Side-chain recognition between a minibinder and a bacterial ribonuclease P protein

The target was the protein component of ribonuclease P, the enzyme that trims the 5′ ends of precursor tRNAs, from a bacterium of the candidate phyla.

Target sequence: MLKKVNRLTSKFEFNITRKYGIKHVGSFVTVYSLKPTNYIGSVKVGVVVSNRVYPKAAKRNYFKRVLRENIRNAIKEIDENKVKNLWIVVQARQEIIGRTYEEISADIIKILQKIFIAN

Starting binder, 70 residues: SKDSAVYKRLVSLVEEAEEESGDEQMARYIKSLLKKMSEEELQDLLRKVMPEEDEYDYEMWKLGEENENQ

The starting site comprised a target helix bearing Lys11, Phe12, Asn15, Ile16, Lys19 and Tyr20, together with nearby strand and loop residues, including Trp87. Three binder helices lay against this surface. All structures and binding outcomes described here were computed, and none was measured in an assay. Each design carried one or two replacements in the binder and was compared with the parent sequence, the best one up to that point.

1. Leu10Phe/Lys62Ile changed a first-helix leucine that packed against target Phe12 and a strand lysine with no persistent target contact. Computed binding went down sharply, and no reliable complex was obtained. The larger ring may have crowded Phe12, but the two replacements could not be judged separately.

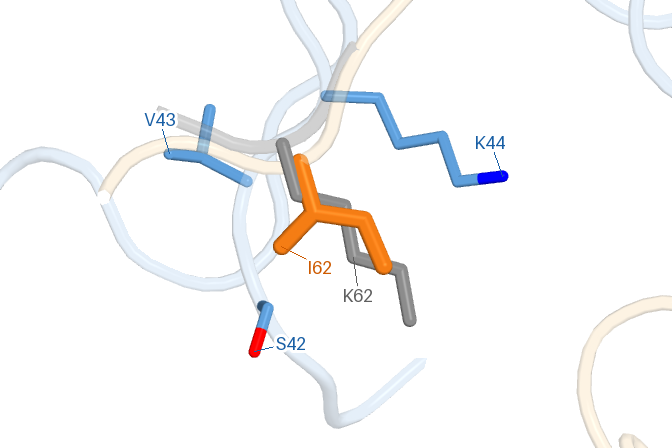
Lys62Ile near target Ser42, Val43 and Lys44, with the old side chain in gray, the new one in orange and target residues in blue. Each close-up shows one of several predicted models, with close polar atoms joined by dashes; the description keeps to bonds found in a majority of the models.

2. Leu45Ala shortened a third-helix side chain that also lay against target Phe12. The design underperformed badly in silico, and its placement on the target became uncertain. A methyl group probably could not fill the hydrophobic space that leucine had occupied beside the ring.

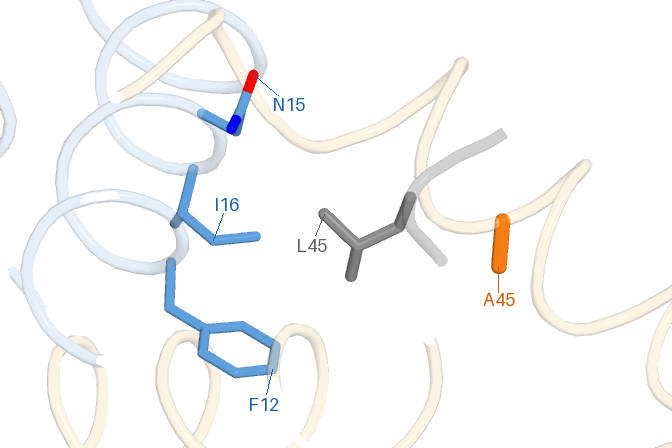
Leu45Ala, overlaid on the parent pose, with target Phe12, Asn15 and Ile16.

3. Glu20Ala/Pro51Gly replaced a first-helix glutamate with no steady target contact and a loop proline that only grazed target Lys11. The pair was computed to be favorable and became part of the parent sequence. The binder shifted, and the Gly51 backbone formed a hydrogen bond to Lys11, while Ala20 made no lasting contact. Binder residues 52 and 53 gained backbone hydrogen bonds to target Asn51, and Asp54 formed a salt bridge with target Arg18. A more flexible loop could explain these gains, although neither replacement was tested alone.

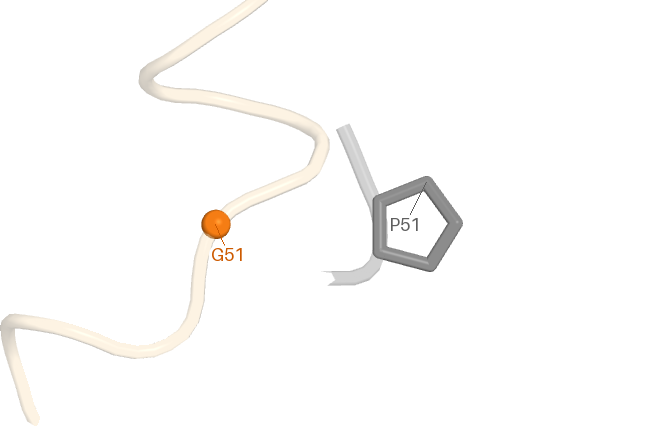
Pro51Gly, with the earlier binder overlaid on the new pose and no target residue near enough to draw.

4. Val49Pro altered a third-helix residue that packed against target Lys11 and Phe12. Computed binding fell steeply, leaving no trustworthy model of the complex. Proline lacks an amide hydrogen and restricts the backbone, so it may have distorted the helix where it met the target.

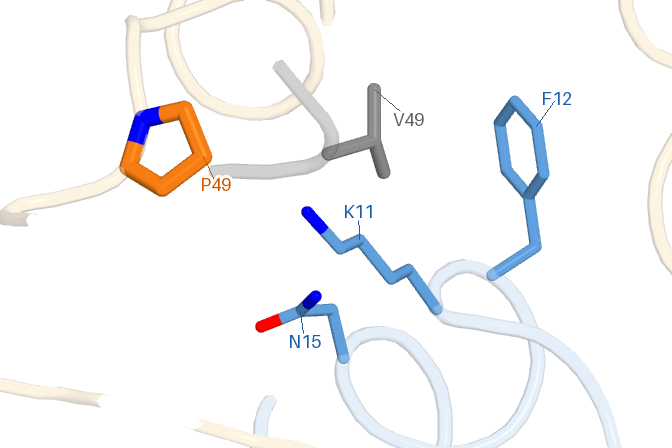
Val49Pro, overlaid on the parent pose, with target Lys11, Phe12 and Asn15.

5. Glu52Asp shortened a loop residue whose backbone was hydrogen-bonded to target Asn51. Computed binding was essentially unchanged, and the parent sequence was retained. Aspartate kept both the bond and the negative charge, and a backbone contact would be expected to depend little on side-chain length.

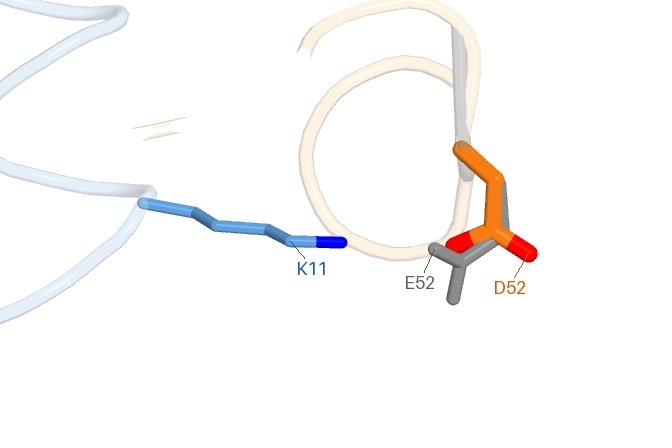
Glu52Asp with target Lys11.

6. Tyr29Lys replaced a second-helix ring that rested on target Leu34, Pro36, Thr37 and Trp87. It was computed to be strongly unfavorable, and no dependable binding arrangement emerged. A narrow, charged side chain was probably a poor substitute for a flat ring on this largely nonpolar patch.

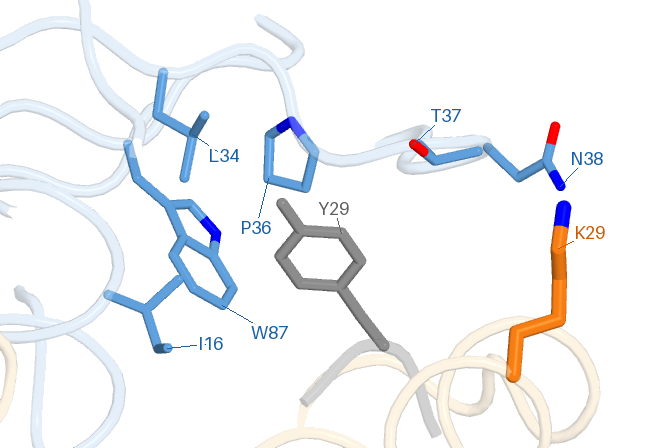
Tyr29Lys, overlaid on the parent pose, with target residues including Leu34, Pro36, Thr37 and Trp87.

7. Glu59Ser removed a carboxylate in the binder's strand that formed a salt bridge with target Arg68. The design performed about as well as the parent sequence in silico and was not kept. Serine made no steady target contact, which suggested that the bridge contributed little, as is common for ion pairs exposed to water.

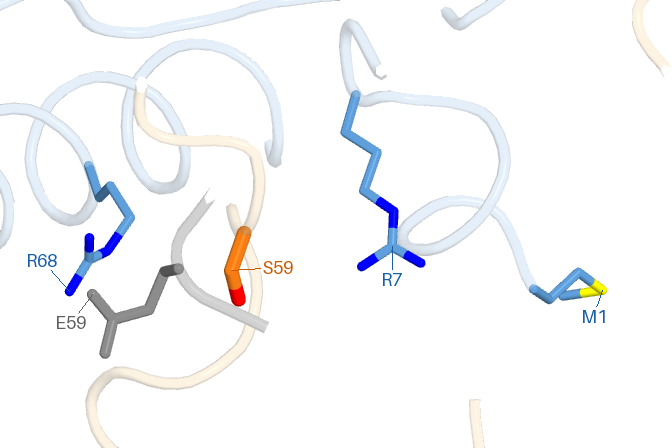
Glu59Ser with target Met1, Arg7 and Arg68.

8. Leu33Ala trimmed a second-helix side chain that packed against target Ile16 and Tyr20. Computed binding went down. Alanine only brushed those two residues, and binder Met60 lost its contact with target Arg7. The position appeared to need enough nonpolar bulk to reach across to the target helix.

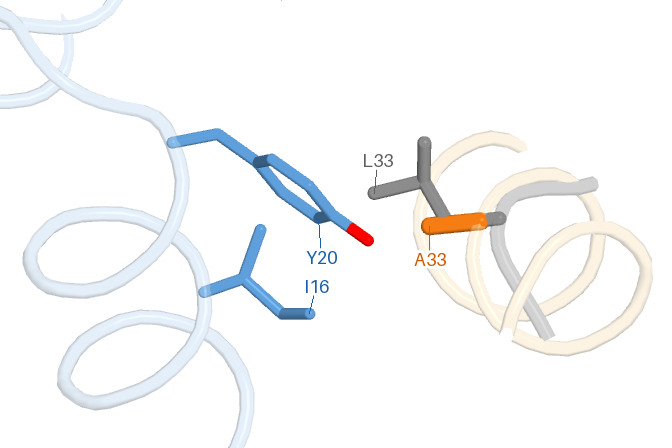
Leu33Ala with target Ile16 and Tyr20.

9. Val49Tyr put an aromatic ring in place of the valine that touched target Lys11 and Phe12. This design underperformed by a wide margin in silico. Tyrosine still packed against both residues and made a backbone hydrogen bond to Lys11, but the binder moved. Its Met37 and Glu41 no longer packed on target Lys19, nor its Lys48 on target Asn15. The ring was probably accommodated at the expense of the neighboring contacts.

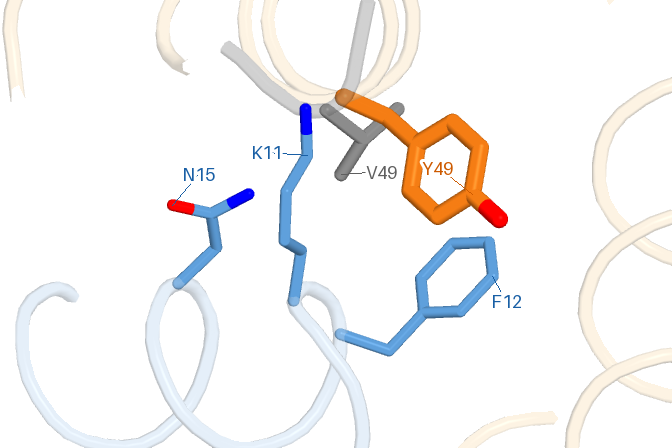
Val49Tyr with target Lys11, Phe12 and Asn15.

10. Leu10Lys introduced a charge where leucine had packed against target Phe12. The replacement was computed to be highly unfavorable. Lys10 made no stable contact, binder Val14 left Phe12, and the salt bridge from binder Glu41 to target Lys19 was lost. New packing of binder Met26 and Ile30, on target Lys44 and Glu13 respectively, evidently did not compensate for the disturbed hydrophobic cluster.

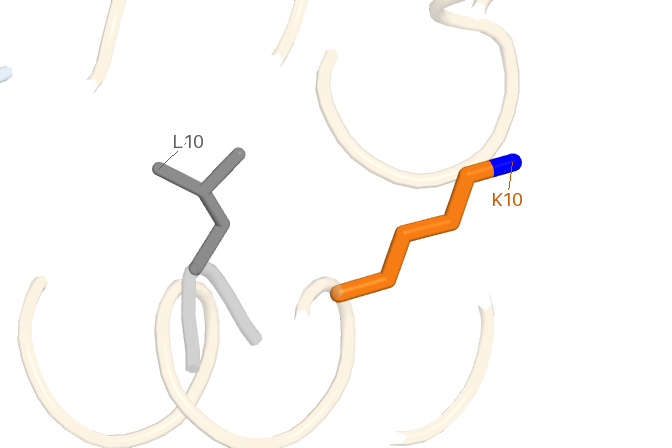
Leu10Lys, with the earlier binder overlaid on the new pose and no target residue near enough to draw.

11. Leu10Asn exchanged the same neighbor of target Phe12 for an uncharged, polar residue of similar shape. Computed binding dropped greatly. Asparagine did not hold the contact, the binder shifted, and its Ile30 also came away from Phe12. Together with the lysine result, this suggested that loss of nonpolar surface at position 10 was costly with or without a charge.

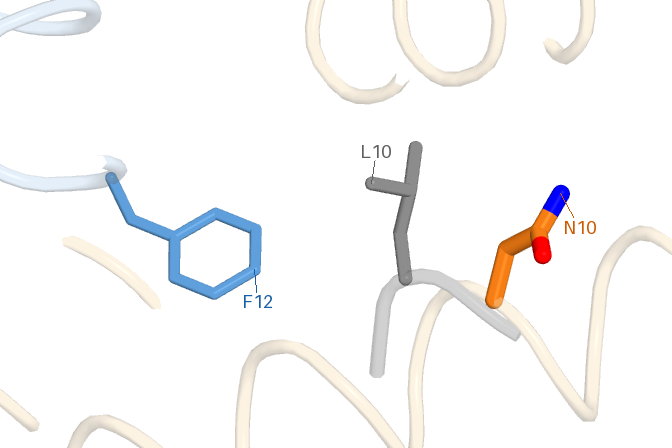
Leu10Asn with target Phe12.

12. Glu59Tyr substituted a ring for the glutamate that paired with target Arg68. Computed binding stayed about level, and the parent sequence stood. Tyrosine found no steady partner, and in a shifted pose binder residues 51 to 53 lost their backbone hydrogen bonds to target Lys11 and Asn51. Neither the salt bridge nor those particular loop bonds seemed indispensable.

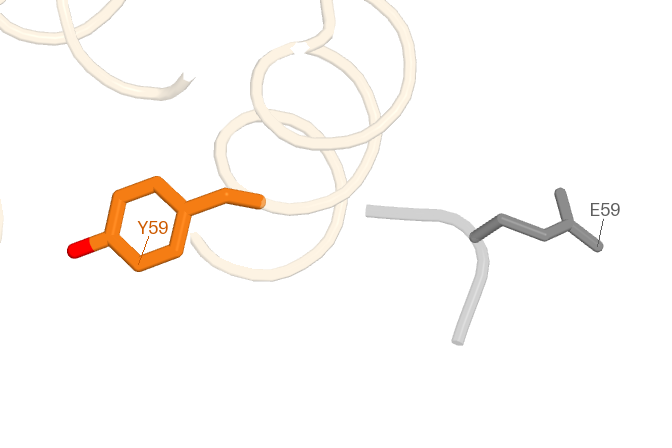
Glu59Tyr, with the earlier binder overlaid on the new pose and no target residue near enough to draw.

13. Lys48Tyr/Glu59Val changed a third-helix lysine that packed against target Asn15, along with the partner of target Arg68. The combination was computed to be very unfavorable and gave no convincing complex. The earlier tolerance at position 59 cast suspicion on the ring at 48, but neither of these replacements was examined by itself.

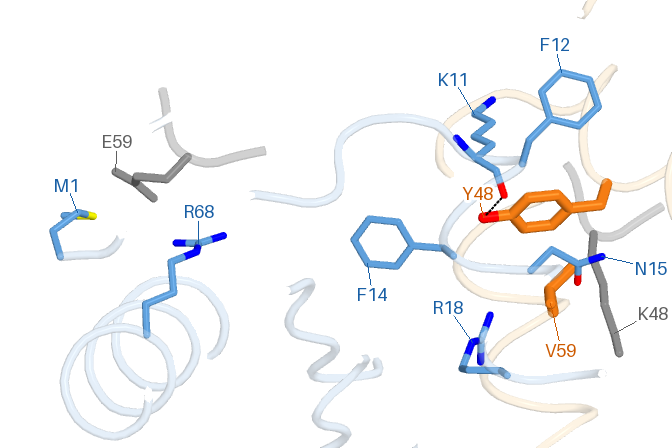
Lys48Tyr/Glu59Val with target residues including Lys11, Phe12, Asn15, Arg18 and Arg68.

14. Tyr58Phe removed the hydroxyl from a strand residue that packed against target Thr9, Ser10 and Phe14 and was hydrogen-bonded to the backbone of target Lys11. The design outperformed the parent sequence in silico and replaced it. Phenylalanine kept the three packing contacts, added one with Lys11, and formed a hydrogen bond to target Arg7 through its own backbone. The ring may have seated better without a polar group to bury.

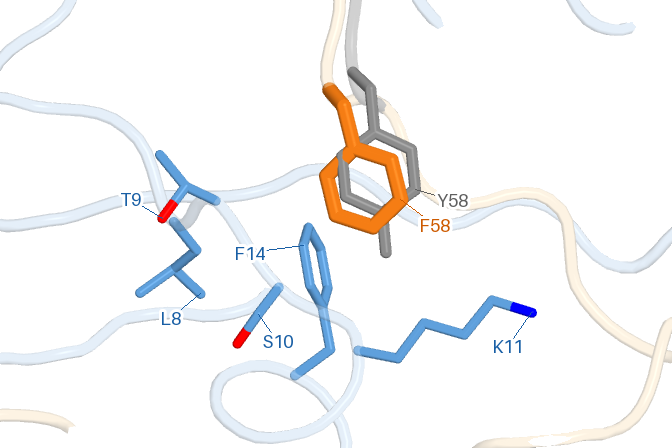
Tyr58Phe with target Leu8, Thr9, Ser10, Lys11 and Phe14.

15. Tyr29Leu/Gly51Trp replaced the ring lying on target Leu34, Pro36, Thr37 and Trp87, and the loop glycine bonded to target Lys11. Computed binding went down. Leucine kept Trp87 but traded its other partners for target Asn38 and Tyr39, while tryptophan made no persistent contact. Binder Asp23 and Met26 gained contacts with target Thr9 and Ser10 respectively, but Met26 left Trp87 and binder Leu33 left target Tyr20. Either the smaller side chain at 29 or the bulkier, less flexible loop could have been responsible.

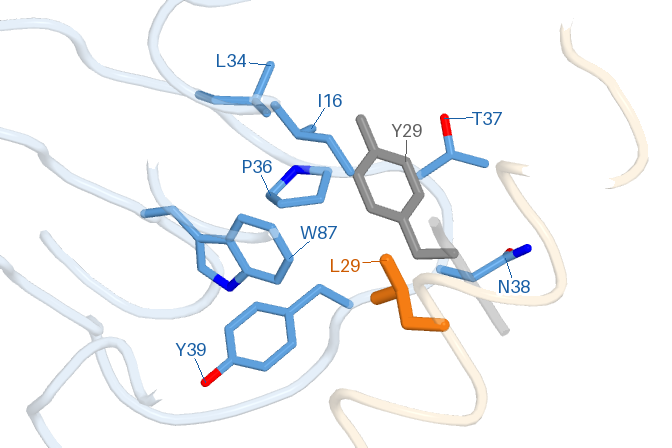
Tyr29Leu with target residues including Leu34, Pro36, Asn38, Tyr39 and Trp87.

16. Glu52Gln neutralized the loop residue whose backbone bonded to target Asn51. Computed binding went up, and the replacement was carried forward. Glutamine itself had no steady target contact, but binder Glu16 now packed against target Leu8 and binder Phe58 against target Arg7, while binder Met37 left target Lys19. Since aspartate had made no real difference, removing charge from this acidic loop may have helped, though the local contacts did not explain the gain.

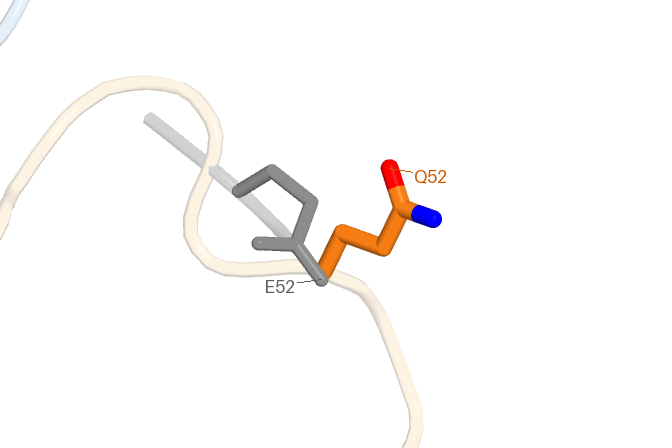
Glu52Gln, with no target residue near enough to draw.

17. Leu33Lys placed a charged side chain at the position that packed against target Ile16 and Tyr20. The design greatly underperformed the parent sequence in silico. Lysine reached Tyr20 but not Ile16, which binder Ile30 now touched, and binder Val49 and Glu55 lost backbone hydrogen bonds to target Lys11 and Asn51 respectively. Considered with the alanine result, this implied a need for both bulk and nonpolar character.

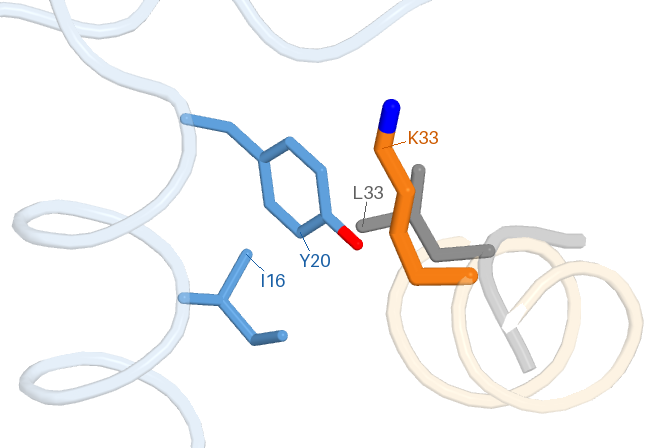
Leu33Lys with target Ile16 and Tyr20.

18. Val14Tyr enlarged a first-helix residue that packed against target Phe12. Computed binding went down substantially. Tyrosine still touched Phe12, and binder Ile30 and Leu45 gained contacts with target Ile16 and Phe12 respectively. However, binder Glu16 left target Leu8, and binder Asp23 lost its salt bridge to target Lys44. The large ring probably forced a repacking that cost more than it returned.

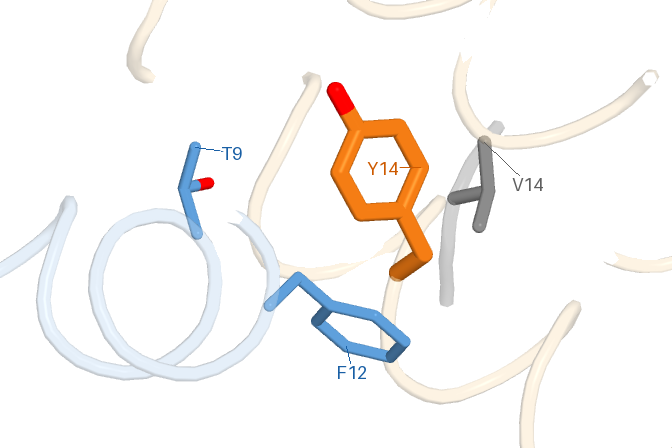
Val14Tyr with target Thr9 and Phe12.

The best design overall was design 16, which carried Glu20Ala/Pro51Gly/Glu52Gln/Tyr58Phe. It far outperformed the starting binder in silico, and its interface was predicted with confidence.

Final sequence: SKDSAVYKRLVSLVEEAEEASGDEQMARYIKSLLKKMSEEELQDLLRKVMGQEDEYDFEMWKLGEENENQ

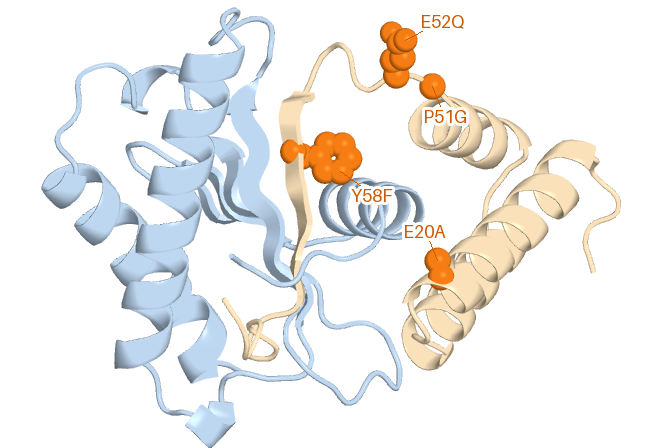
The whole final complex, with the target in pale blue, the binder in pale orange and side chains that differ from the start as orange spheres.

In this model the binder's strand ran alongside the target's, with residues 57, 59 and 61 making backbone hydrogen bonds to target Val49, Val47 and Val45. Binder Tyr56, Phe58 and Met60 packed around target Phe14, Trp61 lay against target Leu2 and Val47, and Asp57 formed salt bridges with target Arg60 and Lys64. Of these positions, only 58 and 59 were varied.

Above all, the predictions favored a close-fitting aliphatic cluster on target Phe12, Ile16 and Tyr20, with leucine at binder positions 10, 33 and 45 and valine at 14 and 49. They also favored tyrosine at 29 beside target Trp87, phenylalanine over tyrosine at 58, and neutral glutamine at 52. Glycine at 51 was favored jointly with alanine at 20, while position 59 tolerated serine or tyrosine. The changes predicted to weaken binding, and so best avoided, were polar or charged residues at 10, lysine at 29 or 33, truncation to alanine at 33 or 45, tyrosine at 14 or 49, and proline at 49.